# A nanobody meets a septum formation family protein

Our target is a septum formation family protein from Demequina.

Target sequence: MRARILAPIALLGFVTTSLTGCSTIQGILEGPVLQDFEVGQCLDTDGVVSGDATQTGTIPVVDCTEAHDAEVYYVSETTDTEFDEDALYDEVKQACDDEFEDYVGVAYVDSSIYISTMFPTQDSWDVDDRQLVCLLTVDEDVTQSFAGSGL

Starting nanobody, numbered sequentially along the chain: QVQLQESGGGLVQAGESLRLSCAASGGKSKIQGMGWFRQAPGKEREFVASINRIFGSTYAMDFVKGRFTISRDNSKNTLYLQMNSLKPEDTAVYYCAAGPSLPFSSNLEYYEYWGQGTQVTVSS

Co-folded model of the target and the binder:
Amino acid sequence: MRARILAPIALLGFVTTSLTGCSTIQGILEGPVLQDFEVGQCLDTDGVVSGDATQTGTIPVVDCTEAHDAEVYYVSETTDTEFDEDALYDEVKQACDDEFEDYVGVAYVDSSIYISTMFPTQDSWDVDDRQLVCLLTVDEDVTQSFAGSGL
Amino acid sequence: QVQLQESGGGLVQAGESLRLSCAASGGKSKIQGMGWFRQAPGKEREFVASINRIFGSTYAMDFVKGRFTISRDNSKNTLYLQMNSLKPEDTAVYYCAAGPSLPFSSNLEYYEYWGQGTQVTVSS
């Protein structure tokens, strides 16, 4: 079981490290924990436990033969130097639309699989998140990869 | 087959609180982001707050921060808006909205699915 330890940032004295003998407190002066994605990773998106104020979740990466509901099919980094939410969305959406058929084996209109996009928020951008990610998503858990599946 | 059903609207006095709910049914792959919008008479629909289904991160407009809190029940796929210290200017139809994008924006085009709305009326 991996312990989540955020890198120390100028945390206020209210960071309750003495109170965390039983728990870790994150997020007061830090943005979300960044996760690097790789094409072909299968994800259990229901396995994330996020507090309303902390933004500290990590999506479990699982073996594609285990139950999962998402799969990474595209990853890039934006070269933009300024945060612009609409520009980031347009960039990743175009990439997700363009890459879907090659990964899955059928056009999106003929597929039962859905596209979800991930791109930086202002908060994650401020801690150097530049990732653009495309996910295949399904409503019910599967135990297989969608690469070349034609589904 | 996505259905969004708002509830909890009504008539309240200024300074009172109200809690809106939005129950989502259908596929989670289509509702990765959820949010609240509102439309007052004679005004454009405006963004209030949103939440990311996967990470639970939230974003809210400054004009409601400190008074409105968005939250989600992870087990029920239900979105909430707790509205405290209500003012007559908060009178509007409140809409639940959802879409497949992560994260969310005040931009209406990111939201593919919409509820029918619930009326909130705040009298002085």
């Amino acid at each position: 079981m991996r312990a989540r330890i955020l890198a120390p940032i100028a945390l206020l004295g209210f960071v309750t490290t003495s109170l965390t003998g039983c728990s870790t407190i994150q997020g007061i002066l830090e943005g979300p924990v960044l996760q690097d994605f790789e094409v072909g990773q299968c994800l259990d998106t229901d396995g994330v436990v996020s507090g309303d104020a902390t933004q500290t979740g990590t999506i479990p990466v699982v073996d594609c033969t285990e139950a999962h509901d998402a799969e990474v099919y595209y990853v890039s980094e934006t070269t933009d130097t300024e945060f612009d939410e609409d520009a980031l969305y347009d960039e990743v959406k175009q990439a997700c639309d363009d890459e879907f058929e090659d990964y899955v084996g059928v056009a999106y209109v003929d597929s039962s699989i859905y596209i979800s996009t991930m791109f930086p928020t202002q908060d994650s951008w401020d801690v150097d998140d530049r990732q653009l990610v495309c996910l295949l998503t399904v409503d019910e858990d599967v135990t297989q990869s969608f690469a070349g599946s034609g589904l | 087959q996505v259905q969004l059903q708002e509830s909890g609207g009504g008539l309240v006095q200024a300074g009172e609180s109200l809690r809106l709910s939005c129950a989502a049914s259908g596929g989670k792959s289509k509702i990765q982001g959820m949010g609240w919008f509102r439309q007052a008479p004679g005004k454009e629909r405006e963004f209030v707050a949103s939440i990311n289904r996967i990470f639970g991160s939230t974003y809210a407009m400054d004009f409601v921060k400190g008074r409105f809190t968005i939250s989600r029940d992870n087990s029920k796929n239900t979105l909430y808006l707790q509205m405290n210290s209500l003012k007559p200017e908060d009178t509007a139809v409140y809409y639940c909205a959802a879409g497949p994008s992560l994260p969310f924006s005040s931009n209406l085009e990111y939201y593919e699915y919409w509820g029918q709305g619930t009326q909130v009326t705040v009298s002085s």

Nothing here rests on measurement: every structure and every outcome is predicted.

## CDR3 and the target's strand

We begin with two edits to the binder, R53S and P100A, and the design ranks far below the start. In CDR2, Arg53 offers a hydrogen bond to target Thr45 and a salt bridge to Asp46. In CDR3, the backbone of Pro100 hydrogen-bonds to target Ser116. With both replaced, the model cannot place the binder reliably. Losing the charge pair is a plausible cause, but we can't separate the edits.

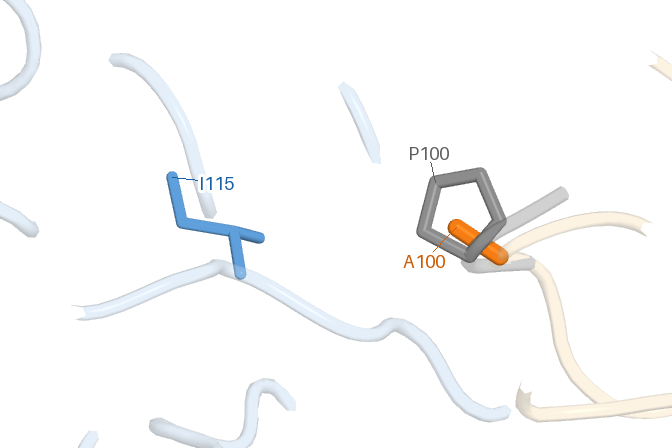
P100A near target Ile115, with the old side chain gray, the new one orange and target residues blue. In every panel, a dashed line is a polar contact in that particular model; the text follows the consensus of the predictions, so the two can differ.

Back at the start, we try P103T with S105L, and predicted affinity increases. Thr103 keeps proline's contact with target Phe119 and adds a hydrogen bond to its backbone, though it lets go of Thr121. Where Ser105 only grazes the target, leucine settles against Glu85, Tyr89 and Phe119. A hydrophobic side chain should suit those aromatic rings. This becomes the running best.

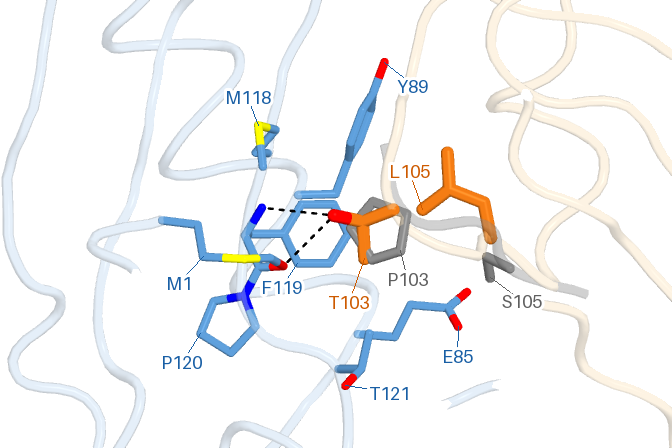
P103T and S105L, with target Glu85, Tyr89, Phe119 and Thr121.

Now take that design and make L105K alone. It ranks lower. You might expect lysine to pair with target Glu85, but it finds no lasting partner, and leucine's packing is gone. This patch seems to reward nonpolar contact more than opposite charge, and we keep Leu105.

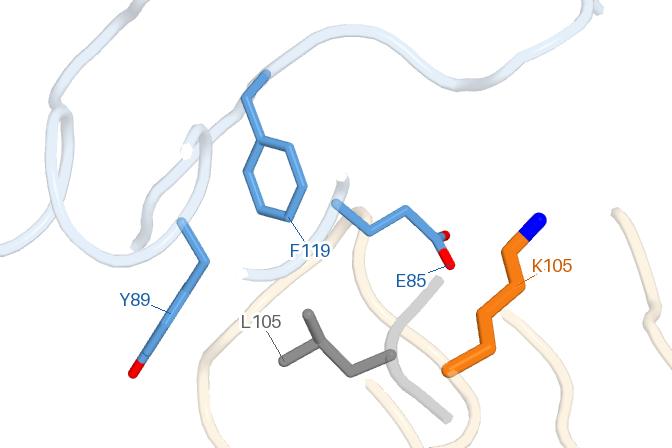
L105K beside target Glu85, Tyr89 and Phe119.

## CDR1 and CDR2

Next come G27A and S57R, which make a far poorer predicted binder. Position 27 only brushes target Asp139 either way. Ser57 is hardly engaged, whereas arginine reaches target Pro32 and hydrogen-bonds to the backbone of Val33. Meanwhile binder Ser29 loses its packing against target Thr137 and its bond to Val138, and binder Phe55 leaves target Val48. Perhaps the new contacts come at the expense of the existing fit.

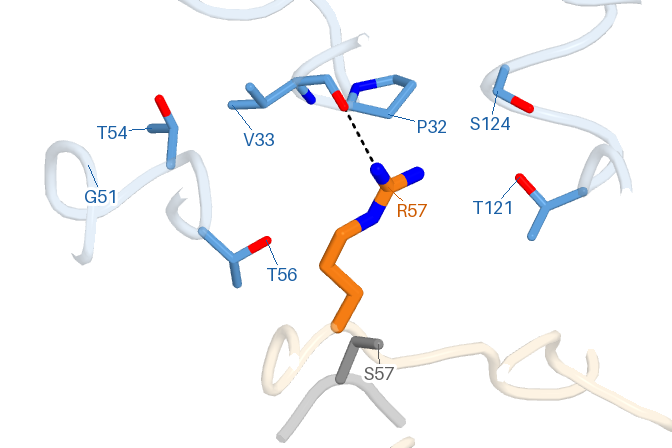
S57R, with target Pro32, Val33 and Thr54.

What about S29Q with T58E? The pair is predicted to be harmful. Little Ser29 hydrogen-bonds to target Thr137, Asp139 and the backbone of Val138. Glutamine still fits against that stretch, but its hydrogen bonds there all involve backbone, and the one to Val138 disappears. It may simply be too long. Binder position 58 goes from a glancing contact to nothing steady, though its new charge could matter too.

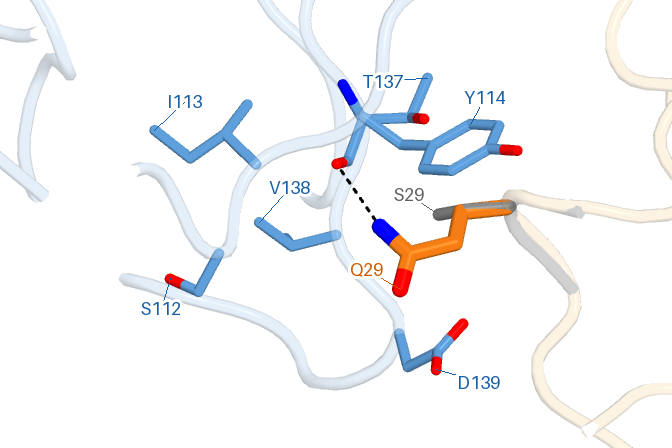
S29Q among target Tyr114, Thr137, Val138 and Asp139.

With F55W and T58L, predicted affinity is about unchanged. Tryptophan holds on to target Gly57 and Ile59, reaches Ile5 and Ala7, and bonds to the Gly57 backbone. However, it gives up phenylalanine's contacts with target Val48 and Ser50, and binder Leu58 has no stable partner. It looks like an even trade, and the running best stands.

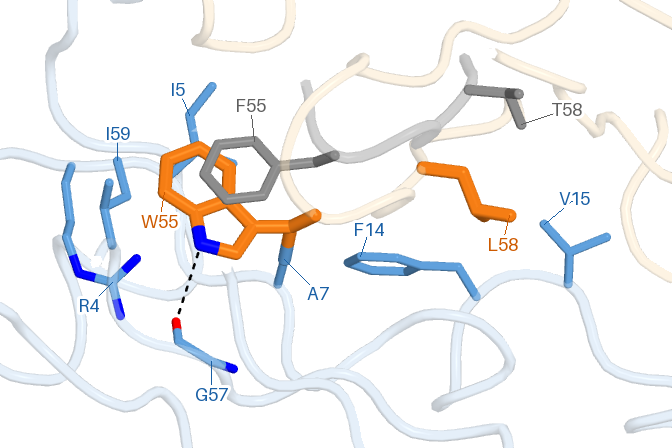
F55W and T58L, with target Ile5, Ala7, Gly57 and Ile59.

## Around target Thr117 and Tyr89

Here is a single edit, S101A, and it is predicted to be harmless. Serine's hydrogen bond to target Thr117 goes, and alanine scarcely reaches that residue. Water competes for such bonds, which may be why this one is worth so little. With nothing gained, Ser101 stays.

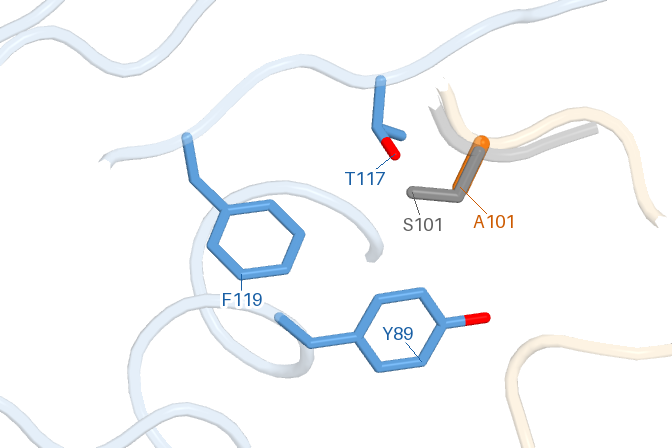
S101A near target Tyr89, Thr117 and Phe119.

The next design combines K30L, S57T and L102F, and by the model it is more likely to bind. Leu30 rests on target Tyr114 as lysine does, and Thr57 makes no persistent contact here. Phe102 preserves leucine's backbone pairing with target Thr117 and its packing against Ser116 and Met118, while extending to Thr45 and Leu135. Fuller coverage of a partly hydrophobic surface is an attractive explanation, although the edit isn't isolated. All three carry forward.

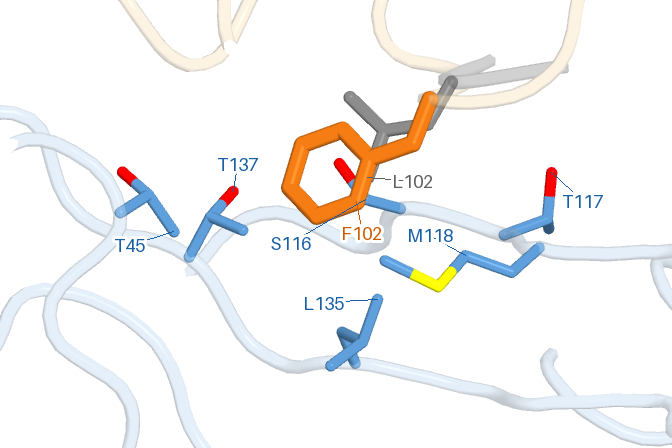
L102F, with target Thr45, Ser116, Thr117, Met118 and Leu135.

On top of that we make Y110H, and the design ranks higher. Histidine lies against target Asp86 and Tyr89, like tyrosine, but here lacks the hydrogen bond to Asp86. Nearby, binder Asn107 gains contact with that same aspartate. The smaller ring may let the loop settle, though the contacts don't fully explain the gain. His110 joins the running best.

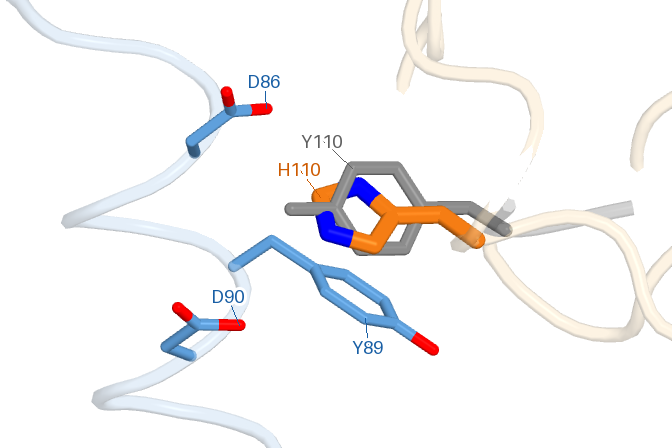
Y110H beside target Asp86, Tyr89 and Asp90.

Now consider G27L, F102D and F104G together. Predicted affinity decreases sharply. No trustworthy pose emerges, so we can only reason from what is removed. Gly27 has little contact, but Phe102 covers the target surface around Met118 and Leu135, and binder Phe104 leans on target Thr121. Putting a charge against nonpolar residues is probably costly, and glycine may loosen the loop. We keep none of these edits.

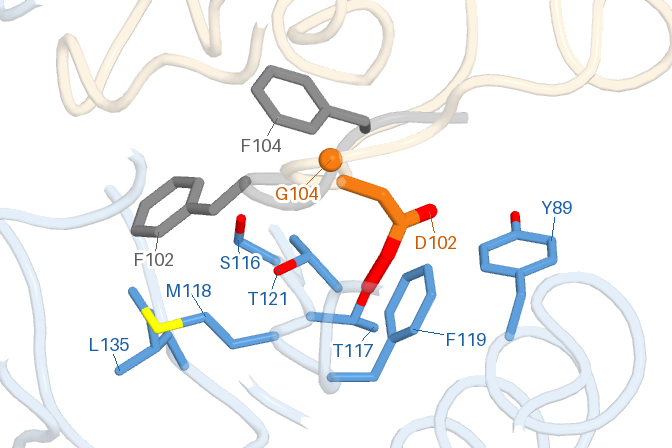
F102D and F104G, with target Met118, Thr121 and Leu135.

## CDR1 and the target's aspartates

Our next design carries K28Y, L30V and F55Y, and it is a poorer predicted binder. Look at Lys28: it forms salt bridges with target Asp46 and Asp69. Neutral tyrosine retains only the backbone hydrogen bond to target Asp139. Binder Val30 still meets target Tyr114, while binder Tyr55 keeps target Ile59 and swaps Val48 for Gly57. Of the three changes, the lost positive charge is the likeliest cause.

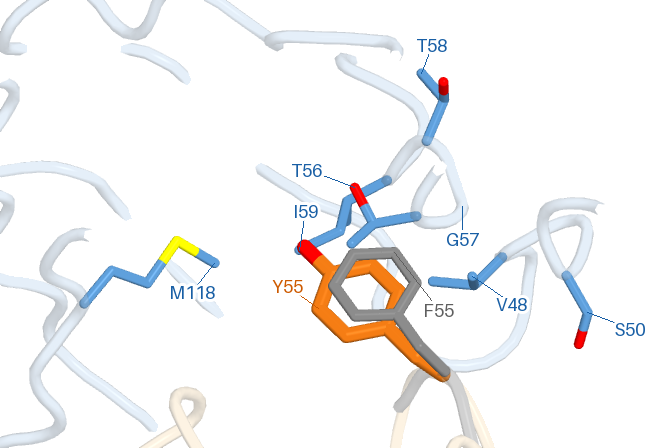
F55Y among target Val48, Gly57 and Ile59.

Returning to the running best, we try S29D alone. The model finds this design far less likely to bind. Aspartate still touches target Tyr114 and the stretch from Thr137 to Asp139, but serine's hydrogen bonds vanish. A carboxylate cannot donate a hydrogen bond as a hydroxyl can, and this one sits close to negatively charged target Asp139, so repulsion probably adds to the loss. Ser29 stays.

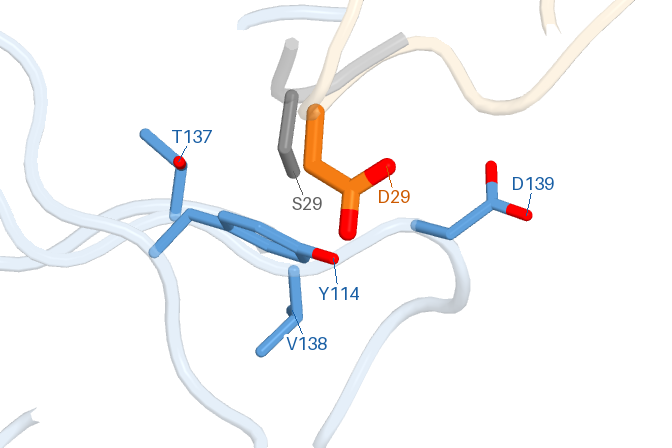
S29D, with target Tyr114, Thr137, Val138 and Asp139.

## Around the target's helices

We turn to F104I with S106T, a pair that is predicted to be helpful. Position 104 gives up target Thr121 and merely skims Glu85, while binder Thr106 keeps serine's hydrogen bonds to that glutamate. The gains appear next door. Binder Asn107 trades packing against target Asp86 for a backbone hydrogen bond to Glu85, and binder His110 now touches and bonds to Glu85 too. The loop seems to sit better on the helix, and both edits carry forward.

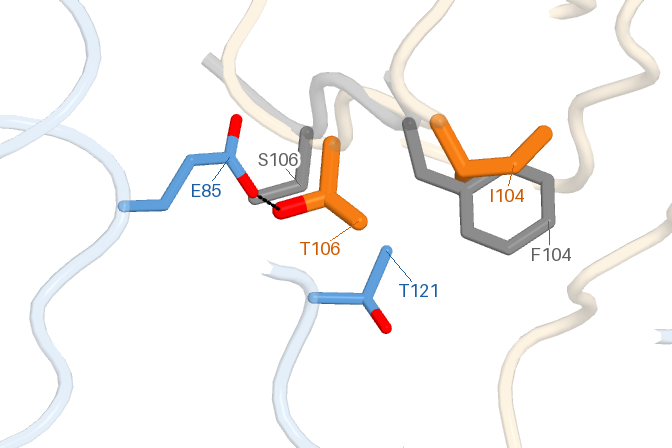
F104I and S106T near target Glu85 and Thr121.

From there, F102E with L105P ranks lower. Glutamate maintains the backbone pairing with target Thr117 and contact with Met118, but loses Leu135. Proline touches the same residues as leucine, yet binder His110 parts from target Glu85, and binder Phe55 from target Val48. New backbone hydrogen bonds to target Ser116 and Thr117 apparently don't compensate. Either the missing ring or proline's rigidity could be responsible.

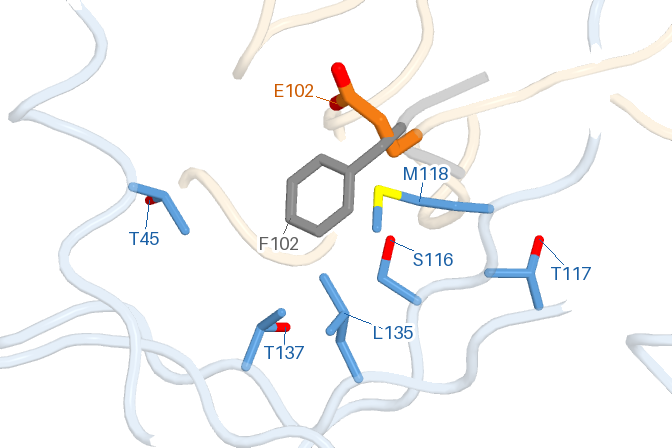
F102E, with target Ser116, Thr117, Met118 and Leu135.

Again from the running best, we make R53W, I54L and L105I, and predicted affinity decreases. Tryptophan forfeits arginine's bonds to target Thr45 and Asp46 and finds nothing steady in return. Binder Leu54 adds target Val48 to its contacts with Thr45 and Ile59. Binder Ile105 stays on the target's aromatic rings, but both it and His110 lose target Glu85. As with R53S, we can suspect the lost salt bridge without isolating it.

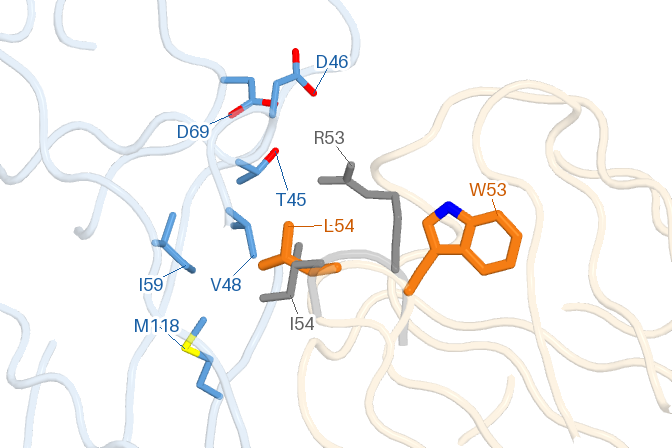
R53W and I54L, with target Thr45, Asp46, Val48 and Ile59.

## The interface as a whole

So the best design overall carries K30L, S57T, L102F, P103T, F104I, S105L, S106T and Y110H. It ranks far higher than the start, and the model is confident of its interface.

Its sequence: QVQLQESGGGLVQAGESLRLSCAASGGKSLIQGMGWFRQAPGKEREFVASINRIFGTTYAMDFVKGRFTISRDNSKNTLYLQMNSLKPEDTAVYYCAAGPSFTILTNLEHYEYWGQGTQVTVSS

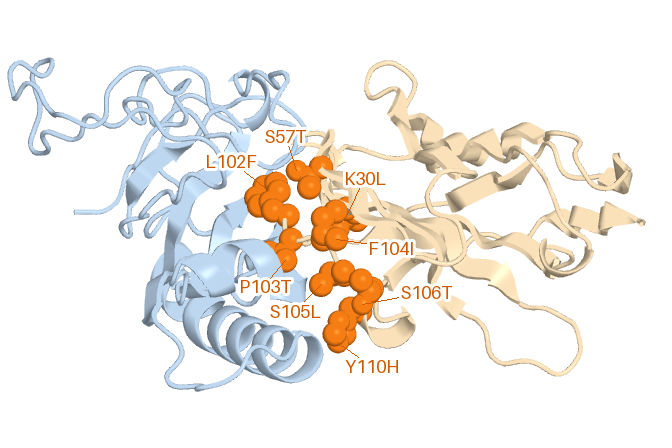
The whole final complex, with the target pale blue, the binder pale orange and side chains that differ from the start as orange spheres.

What, then, does this target want? In CDR1 and CDR2, the predictions favor positive charge at binder positions 28 and 53, facing the acidic patch formed by target Asp46 and Asp69. They favor a small hydrogen-bond donor, serine, at binder position 29. Hydrophobic side chains suit binder positions 54 and 55, around target Ile59, and leucine at binder position 30 fits against target Tyr114.

In CDR3, they favor backbone pairing with target Thr117, with phenylalanine at binder position 102 over target Met118 and Leu135. Binder Thr103 bonds to the backbone of target Phe119, and binder Leu105 covers that residue and target Tyr89. Polar residues at binder positions 106, 107 and 110 then engage target Glu85 and Asp86, with histidine preferred to tyrosine at 110. The hydroxyl of binder Ser101 appears dispensable.

The clearest things to avoid in the binder, by these predictions, are aspartate at 29 and lysine at 105, since each is tested alone. The combined edits also argue against acidic residues at 102, arginine at 57, and giving up the positive charge at 28 or 53.